User: The target is a Roadblock/LAMTOR2 domain-containing protein from unclassified Candidatus Bathyarchaeota.

Target sequence: MSREERVLEALKESEDGLTIQEVIRKTGISKTAAIKYLATFKMAGKADFVESGPTRLWRLVTHKRVKKPSGKGGILKSLLRELTERADLTGSAIVKGEGVVLAAVLPKNMDYDKLETLASSLMRAGVRSIELAGMERFEEITVKGSKGRILALNEDGTFLIAFCKPDTMLGSVKLEMEELSKRIREALDSE

Starting minibinder: SAEETLDEIIFFLFMQFIKAARQGRALGPEDIRRERERTKRVLGVDVSFEEVKKIFEEVRREFNQ

A model of the two together, with the target as the first chain:
Amino acid sequence: MSREERVLEALKESEDGLTIQEVIRKTGISKTAAIKYLATFKMAGKADFVESGPTRLWRLVTHKRVKKPSGKGGILKSLLRELTERADLTGSAIVKGEGVVLAAVLPKNMDYDKLETLASSLMRAGVRSIELAGMERFEEITVKGSKGRILALNEDGTFLIAFCKPDTMLGSVKLEMEELSKRIREALDSE
Amino acid sequence: SAEETLDEIIFFLFMQFIKAARQGRALGPEDIRRERERTKRVLGVDVSFEEVKKIFEEVRREFNQ
């Protein structure tokens, strides 16, 4: 079992969270390595800490309790803010397959009308290209420009769009978007 | 405490190395100076440049494993 997996397993076994010293004790790894994996998990949204007096208790992120404004639009907006922060995006959006924007964190110099046009254009290009190629179902599209990248995933008729910086590592962004898609589905199905 | 200050510096430096790697940027002496200023501003502790550099090099070694 890798050092990373040992830290993850120790956090899974804890009900109330662990201090750094408890992680070291349970895993047998150095303090510096323990802090490395905890920081890595935090930057990936897999773990976080809570303050308990002077002490930080680290625990896995299971389901964040979102302080919701009224309606599902607030839930979706909160999820997009989280994605945008964790993946260091310039913006993000959730769009129904026909180009209807359900929620967005607008990039600089973009308004709602431009976003709808952009989303519709990406969907149409992706669907038509896959149709002509005989590949059945459009799943994702990436567009790279000199000052940024756009990544859109088609999650069963719902498009999750990320506006990325030009040198962004798309693998990590895709992982964050896939996790977010699960949470979006849960939010839409729960009511 | 001094131990909690050390842990905080180590934690923040790992966050900076992770961010830099995502951006394709390398950290260097300016980032050591910036962390020293952050530690003074946020934690109220004036840790010397040489002490922060020592921590930075340890974090770099672990990060590159």

Every structure and binding outcome discussed here is predicted by computation rather than measured.

The first design makes F11Y, M15E and R33P. Binder F11 lies against target I35, A39, K42 and W58, M15 touches target M43, and R33 has no lasting contact. What happens?

Advisor: It ranks better and becomes the template. Y11 and E15 keep their predecessors' partners, and P33 stays off the target. Binder D7 gains contact with target I20, and binder E58 settles against target T32. Glutamate may suit the positive charge of nearby K42, but no single edit can be credited.

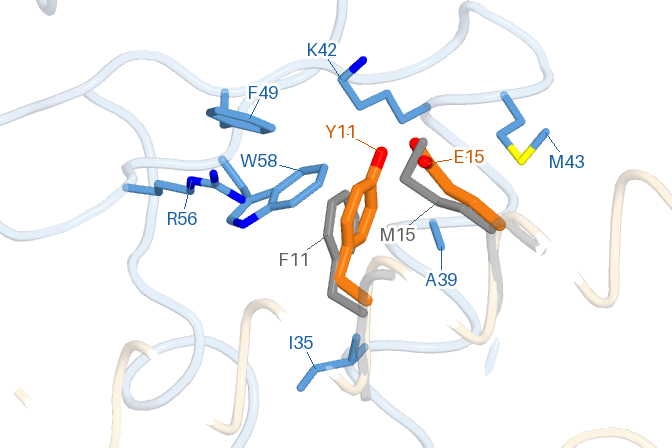
F11Y and M15E near target I35, A39, K42, M43 and W58, with old side chains gray, new ones orange and target residues blue. In every panel, a dashed line is a polar contact in that particular model; a bond that most other predictions lack is treated as absent in the text.

User: What about F14I, R22K and E58M? F14 covers target T32, I35 and K36. R22 touches target M43 and hydrogen-bonds to its backbone, while E58 hydrogen-bonds to target T32.

Advisor: These are expected to reduce affinity sharply. I14 loses T32, K22 and M58 only graze their partners, and both hydrogen bonds disappear. Binder F63 picks up target K36, but D7 and E15 lose packing. The combined losses probably explain the drop.

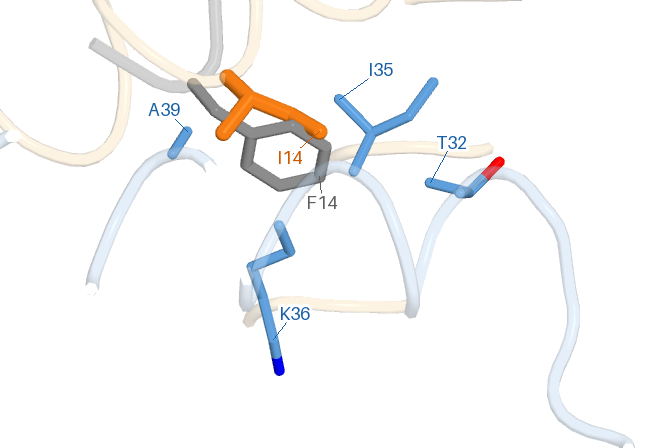
F14I beside target T32, I35, K36 and A39.

User: And F14Y with I18L? F14 rests on target T32, I35 and K36, and I18 on target A39, T40 and M43.

Advisor: The design ranks far worse. No reliable binding arrangement emerges, so its contacts are unknown. An added hydroxyl or a shifted branch could disturb a close hydrophobic fit.

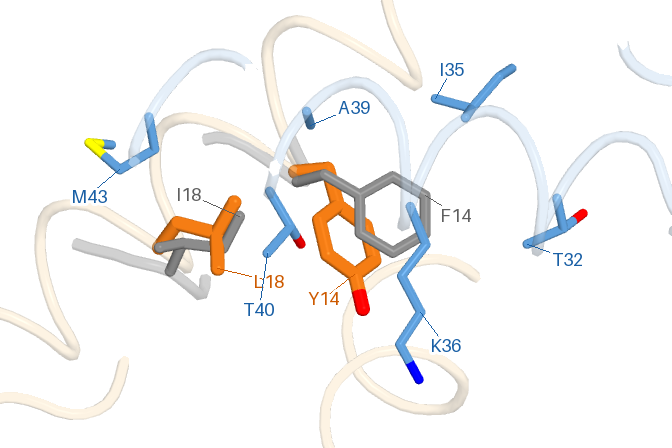
F14Y and I18L with target T32, I35, K36, A39, T40 and M43.

User: Next come E8L, I18D and E62Q. E8 forms a salt bridge with target R56, and I18 meets target A39, T40 and M43. E62 bridges to target R3 and K36 and touches T32 and A33.

Advisor: Predicted affinity falls steeply, and the binder's placement is uncertain. Plausibly, removing two charges that pair with the target while putting one on a largely nonpolar patch costs too much.

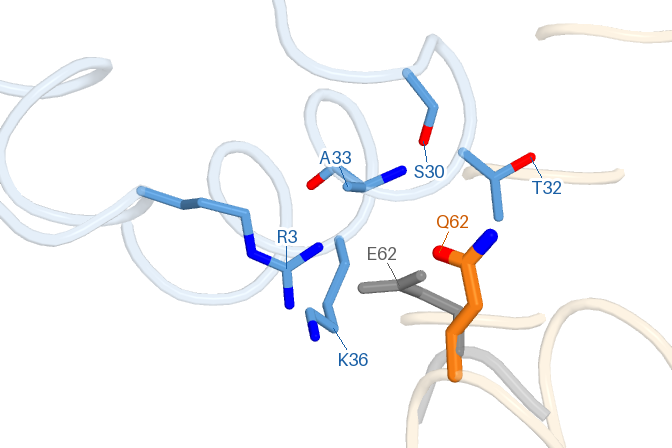
E62Q overlaid on the template's pose, near target R3, T32, A33 and K36.

User: How about E4I, I18T and E62L? E4 touches target P54, I18 sits by target M43, and E62 pairs with target R3 and K36.

Advisor: This ranks much worse, with no dependable pose. Threonine offers less nonpolar surface than isoleucine, and leucine cannot form salt bridges, so either could contribute.

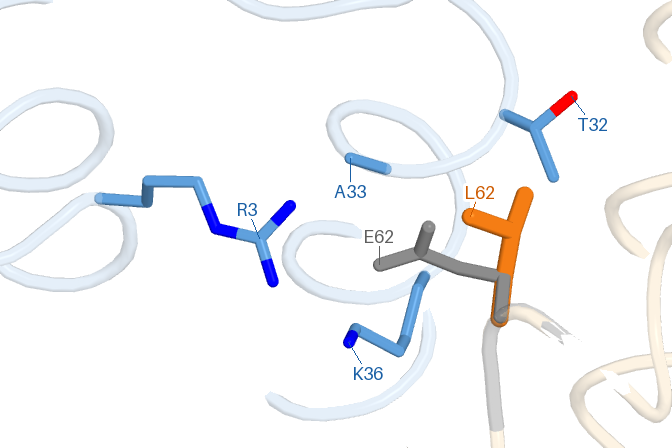
E62L placed on the template's pose beside target R3, T32, A33 and K36.

User: What do E15H, E62R and F63Y do? E15 touches target M43, E62 pairs with target R3 and K36, and F63 brushes that same lysine.

Advisor: They are expected to reduce affinity greatly, and the complex cannot be modelled with confidence. Arginine at 62 would face two positive side chains, making repulsion a reasonable suspect.

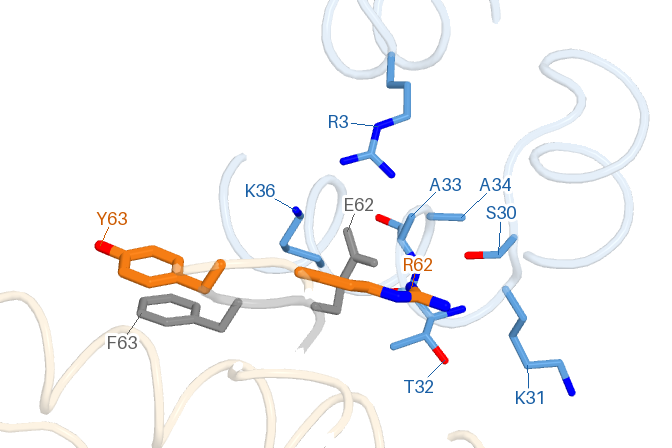
E62R and F63Y overlaid on the template's pose, near target R3, T32 and K36.

User: Consider D7N, F14Y and Q65D. D7 bridges to target K31 and touches I20 and I35. F14 covers target T32, I35 and K36, and Q65 grazes target R3.

Advisor: The ranking is far worse. N7 keeps its neighbors, trading the salt bridge for a hydrogen bond. Y14 keeps its packing and adds a hydrogen bond to the target's T32 backbone, while D65 still grazes R3. These contacts do not explain so large a drop.

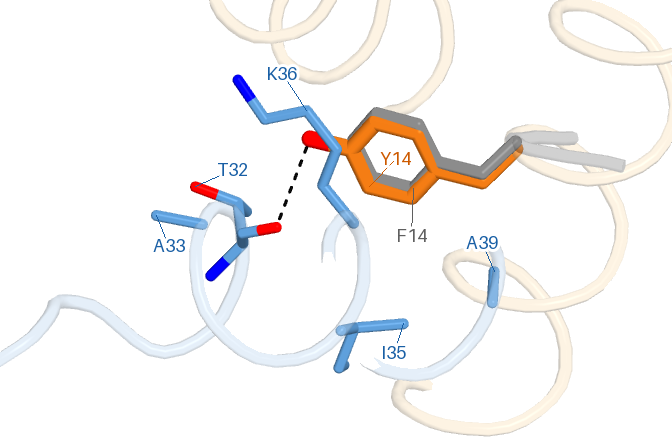
F14Y beside target T32, I35 and K36.

User: What follows from E8S and Y11L? E8 pairs with target R56, and Y11 lies against target I35, A39, K42 and W58.

Advisor: The pair is expected to enhance affinity, and this becomes the template. S8 hydrogen-bonds to R56. L11 keeps I35, A39 and W58 but releases K42, which now forms a salt bridge with binder E15. The smaller leucine may leave the lysine room to do so, though neither edit is tested alone.

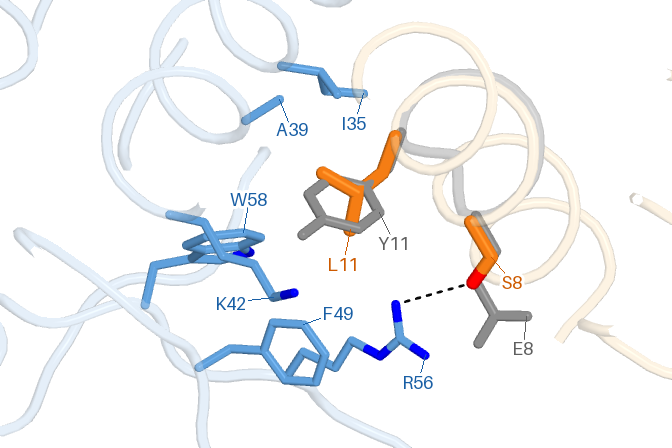
Y11L and E8S near target I35, A39, K42, R56 and W58.

User: Now take R22E, E58K and E62I. R22 bonds to the target's M43 backbone, E58 to target T32, and E62 to target R3 and K36.

Advisor: That ranks far below the template. E22 loses steady contact, and I62 keeps some packing and a backbone hydrogen bond but neither salt bridge. K58 still bonds to T32, so the losses at 22 and 62 are the more visible explanation.

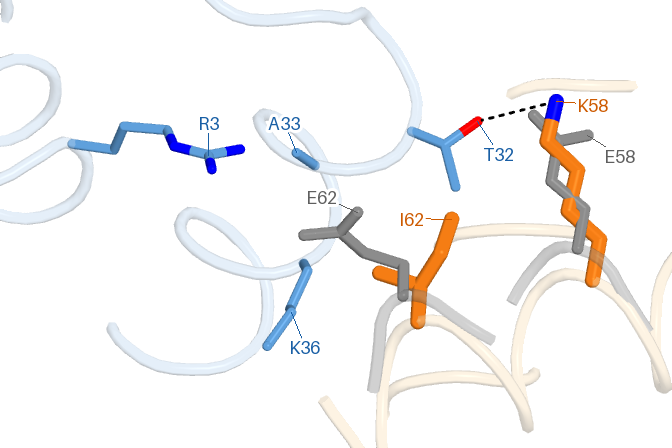
E62I and E58K beside target R3, T32, A33 and K36.

User: And D7N, E35L and V45I? D7 bridges to target K31, while binder E35 and V45 have no regular target partners.

Advisor: The ranking is essentially unchanged, so the template stays. N7 hydrogen-bonds to K31 and touches target I20 and I35, and the other two remain off the interface. Charge at 7 seems dispensable, which casts suspicion on F14Y or Q65D in the earlier D7N design.

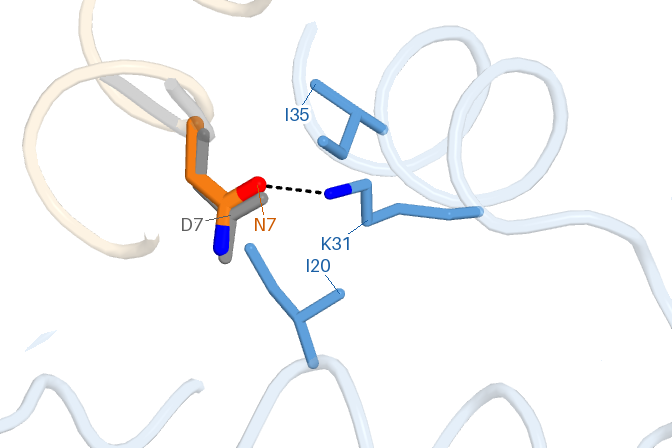
D7N with target I20, K31 and I35.

User: What of L11F, F14L and E58R? L11 touches target I35, A39 and W58, F14 covers target T32, I35 and K36, and E58 bonds to target T32.

Advisor: A large loss of affinity is predicted, with no trustworthy pose. The starting binder accommodates F11, so losing the ring at 14 or reversing the charge at 58 seems likelier to blame.

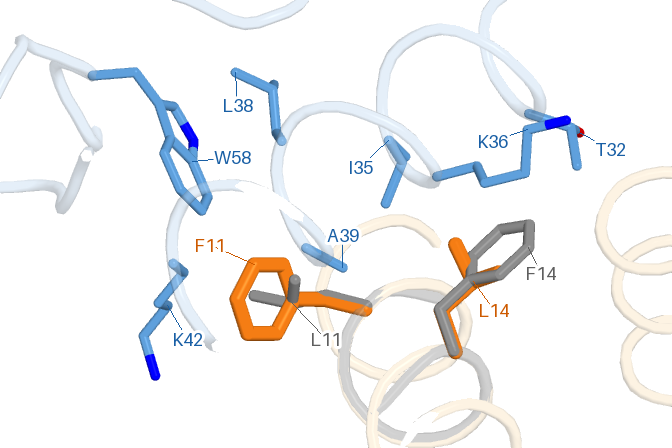
L11F and F14L overlaid on the template's pose, near target T32, I35, K36 and W58.

User: How do I10L and F49Y fare? I10 touches target I35, and binder F49 has no stable target contact.

Advisor: They rank about level with the template and are not kept. L10 still meets I35, and Y49 gains no partner. Either similarly sized aliphatic side chain apparently serves at 10.

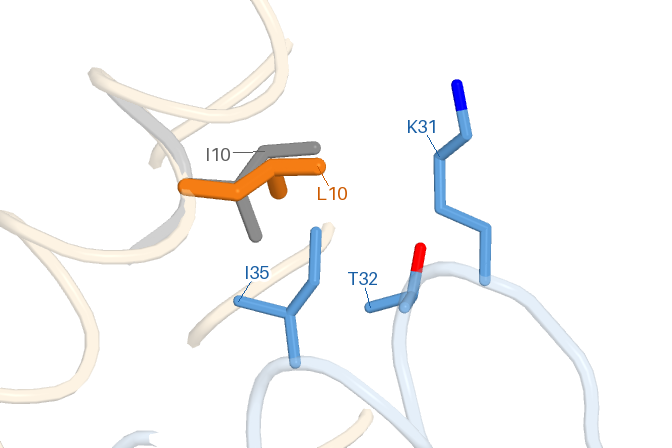
I10L near target K31, T32 and I35, with the old binder overlaid on the new pose.

User: Then S8E, I10Y and E58L? S8 hydrogen-bonds to target R56, I10 touches target I35, and E58 bonds to target T32.

Advisor: The design ranks much worse. E8 restores the R56 salt bridge and Y10 adds contact with T32, but L58 hardly reaches that threonine. Binder E3 loses its bonds to target Q21 and K31, and D7 packs less. The bulky tyrosine may displace the start of the helix, compounding the lost bond at 58.

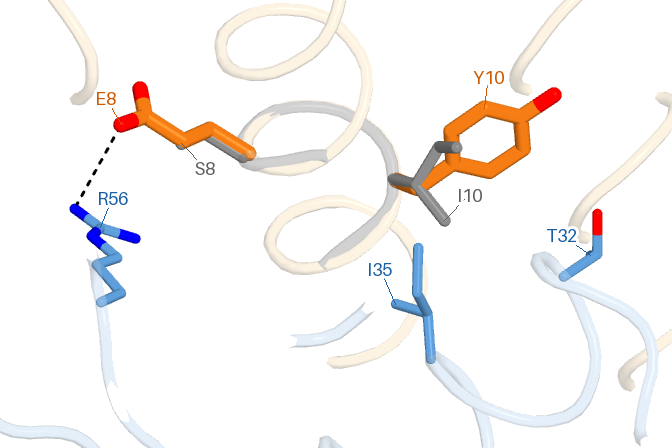
I10Y and S8E with target T32, I35 and R56.

User: What about I18L, K19G and V59Q? I18 meets target A39, T40 and M43, K19 also touches M43, and V59 has no persistent target contact.

Advisor: Affinity is expected to drop heavily, and no clear pose is found. Both I18L designs behave this way, hinting that isoleucine's shape matters, although glycine could also weaken the helix.

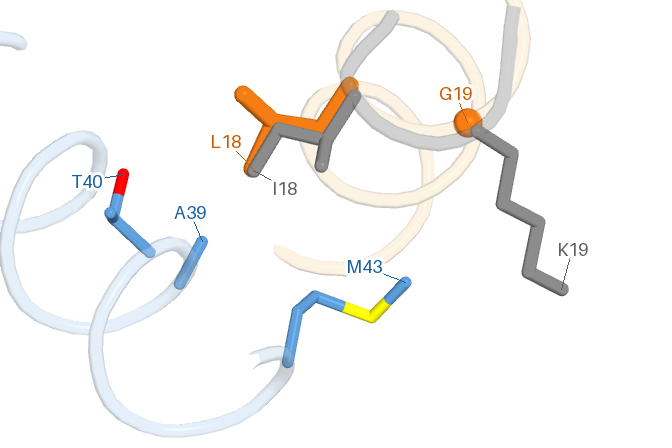
I18L and K19G placed on the template's pose beside target A39, T40 and M43.

User: And D7N with K19L? D7 pairs with target K31, and K19 leans on target M43.

Advisor: Predicted affinity is about the same, and the template stands. N7 again hydrogen-bonds to K31, and L19 touches M43. Position 19 probably contributes through its hydrocarbon portion, which both residues supply.

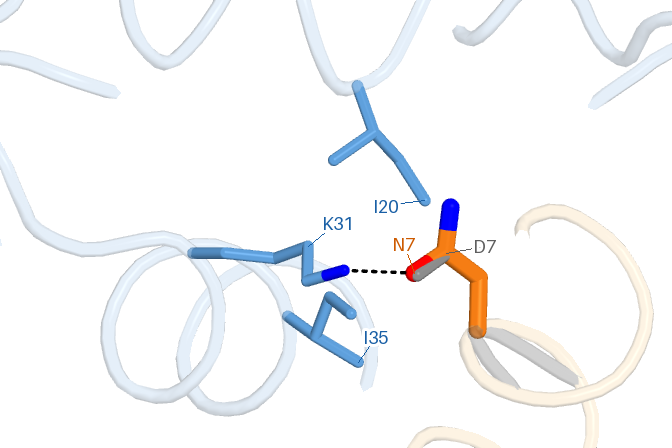
D7N near target I20, K31 and I35, with the old binder overlaid on the new pose.

User: What comes of E4A and E57M? E4 only brushes target P54 and T55, and E57 has no steady target partner.

Advisor: There is little change in ranking, and neither is adopted. The pose shifts, and neither new residue holds a contact, suggesting that both positions are peripheral.

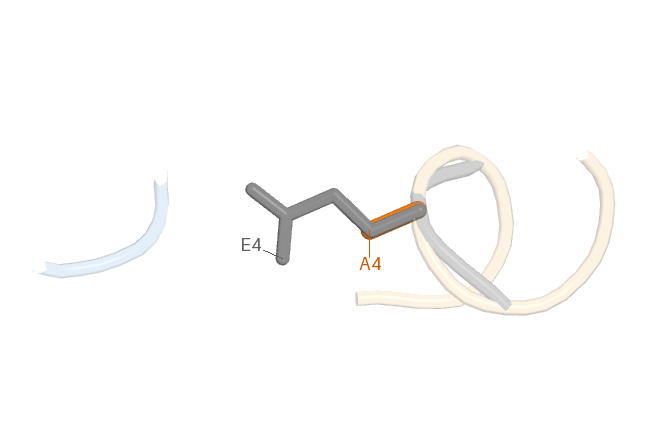
E4A with the old binder overlaid on the new pose and no target residue close enough to draw.

User: How about L11Y and E58R? L11 sits on target I35, A39 and W58, and binder E58 touches and bonds to target T32.

Advisor: Together they rank far worse. Y11 keeps those partners, and R58 keeps the bond but not the packing. Binder E4 gains a hydrogen bond to target T55, but S8, E15 and E62 lose their bonds to target R56, K42 and R3, respectively. Since an earlier template carries Y11, arginine near this positive surface is the stronger suspect.

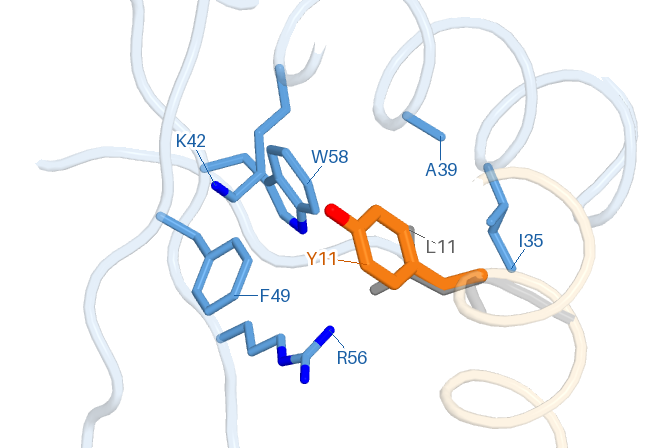
L11Y near target I35, A39, K42 and W58, with the old binder overlaid on the new pose.

User: And I18W, R22I and E62I? I18 meets target A39, T40 and M43, R22 bonds to the M43 backbone, and E62 bridges to target R3 and K36.

Advisor: They are expected to reduce affinity severely. The pose moves: W18 leaves A39 and T40 and lies against target M43 and E98, I22 only skims target M123 and N154, and I62 lacks both salt bridges. Tryptophan may be too large for the site, and two polar anchors vanish alongside it.

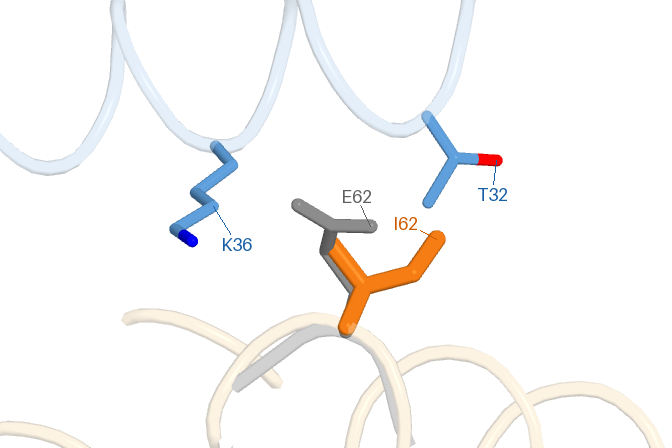
I62, from E62I, beside target T32 and K36, with the old binder overlaid on the new pose.

User: Which design is best overall?

Advisor: The template carrying E8S, F11L, M15E and R33P ranks far better than the start and has a confidently predicted interface.

Its sequence is: SAEETLDSIILFLFEQFIKAARQGRALGPEDIPRERERTKRVLGVDVSFEEVKKIFEEVRREFNQ

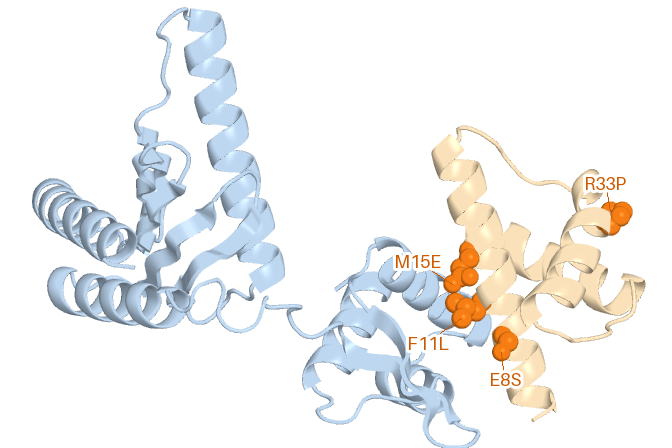
The final complex, with the target pale blue, the binder pale orange and side chains that differ from the start as orange spheres.

User: What does this target want from a binder?

Advisor: The predictions favor a hydrophobic stripe along the binder's first helix, covering the target helix from T32 to M43. That means isoleucine or leucine at 10, leucine at 11, phenylalanine at 14 and isoleucine at 18.

Around it, they favor polar partners for a largely positive surface. Binder E3 and either aspartate or asparagine at 7 meet target K31, S8 meets target R56, and E15 meets target K42. Binder R22 holds the target's M43 backbone. From the third helix, E58 bonds to target T32, and E62 pairs with target R3 and K36.

Binder positions 4, 19, 35, 45, 49 and 57 tolerate the substitutions in the designs that rank level. The predictions argue against replacing F14, I18, R22, E58 or E62, since every design that does so ranks far worse, although always with other edits present. They particularly discourage losing the negative charges at 58 and 62 or departing from the shapes of F14 and I18.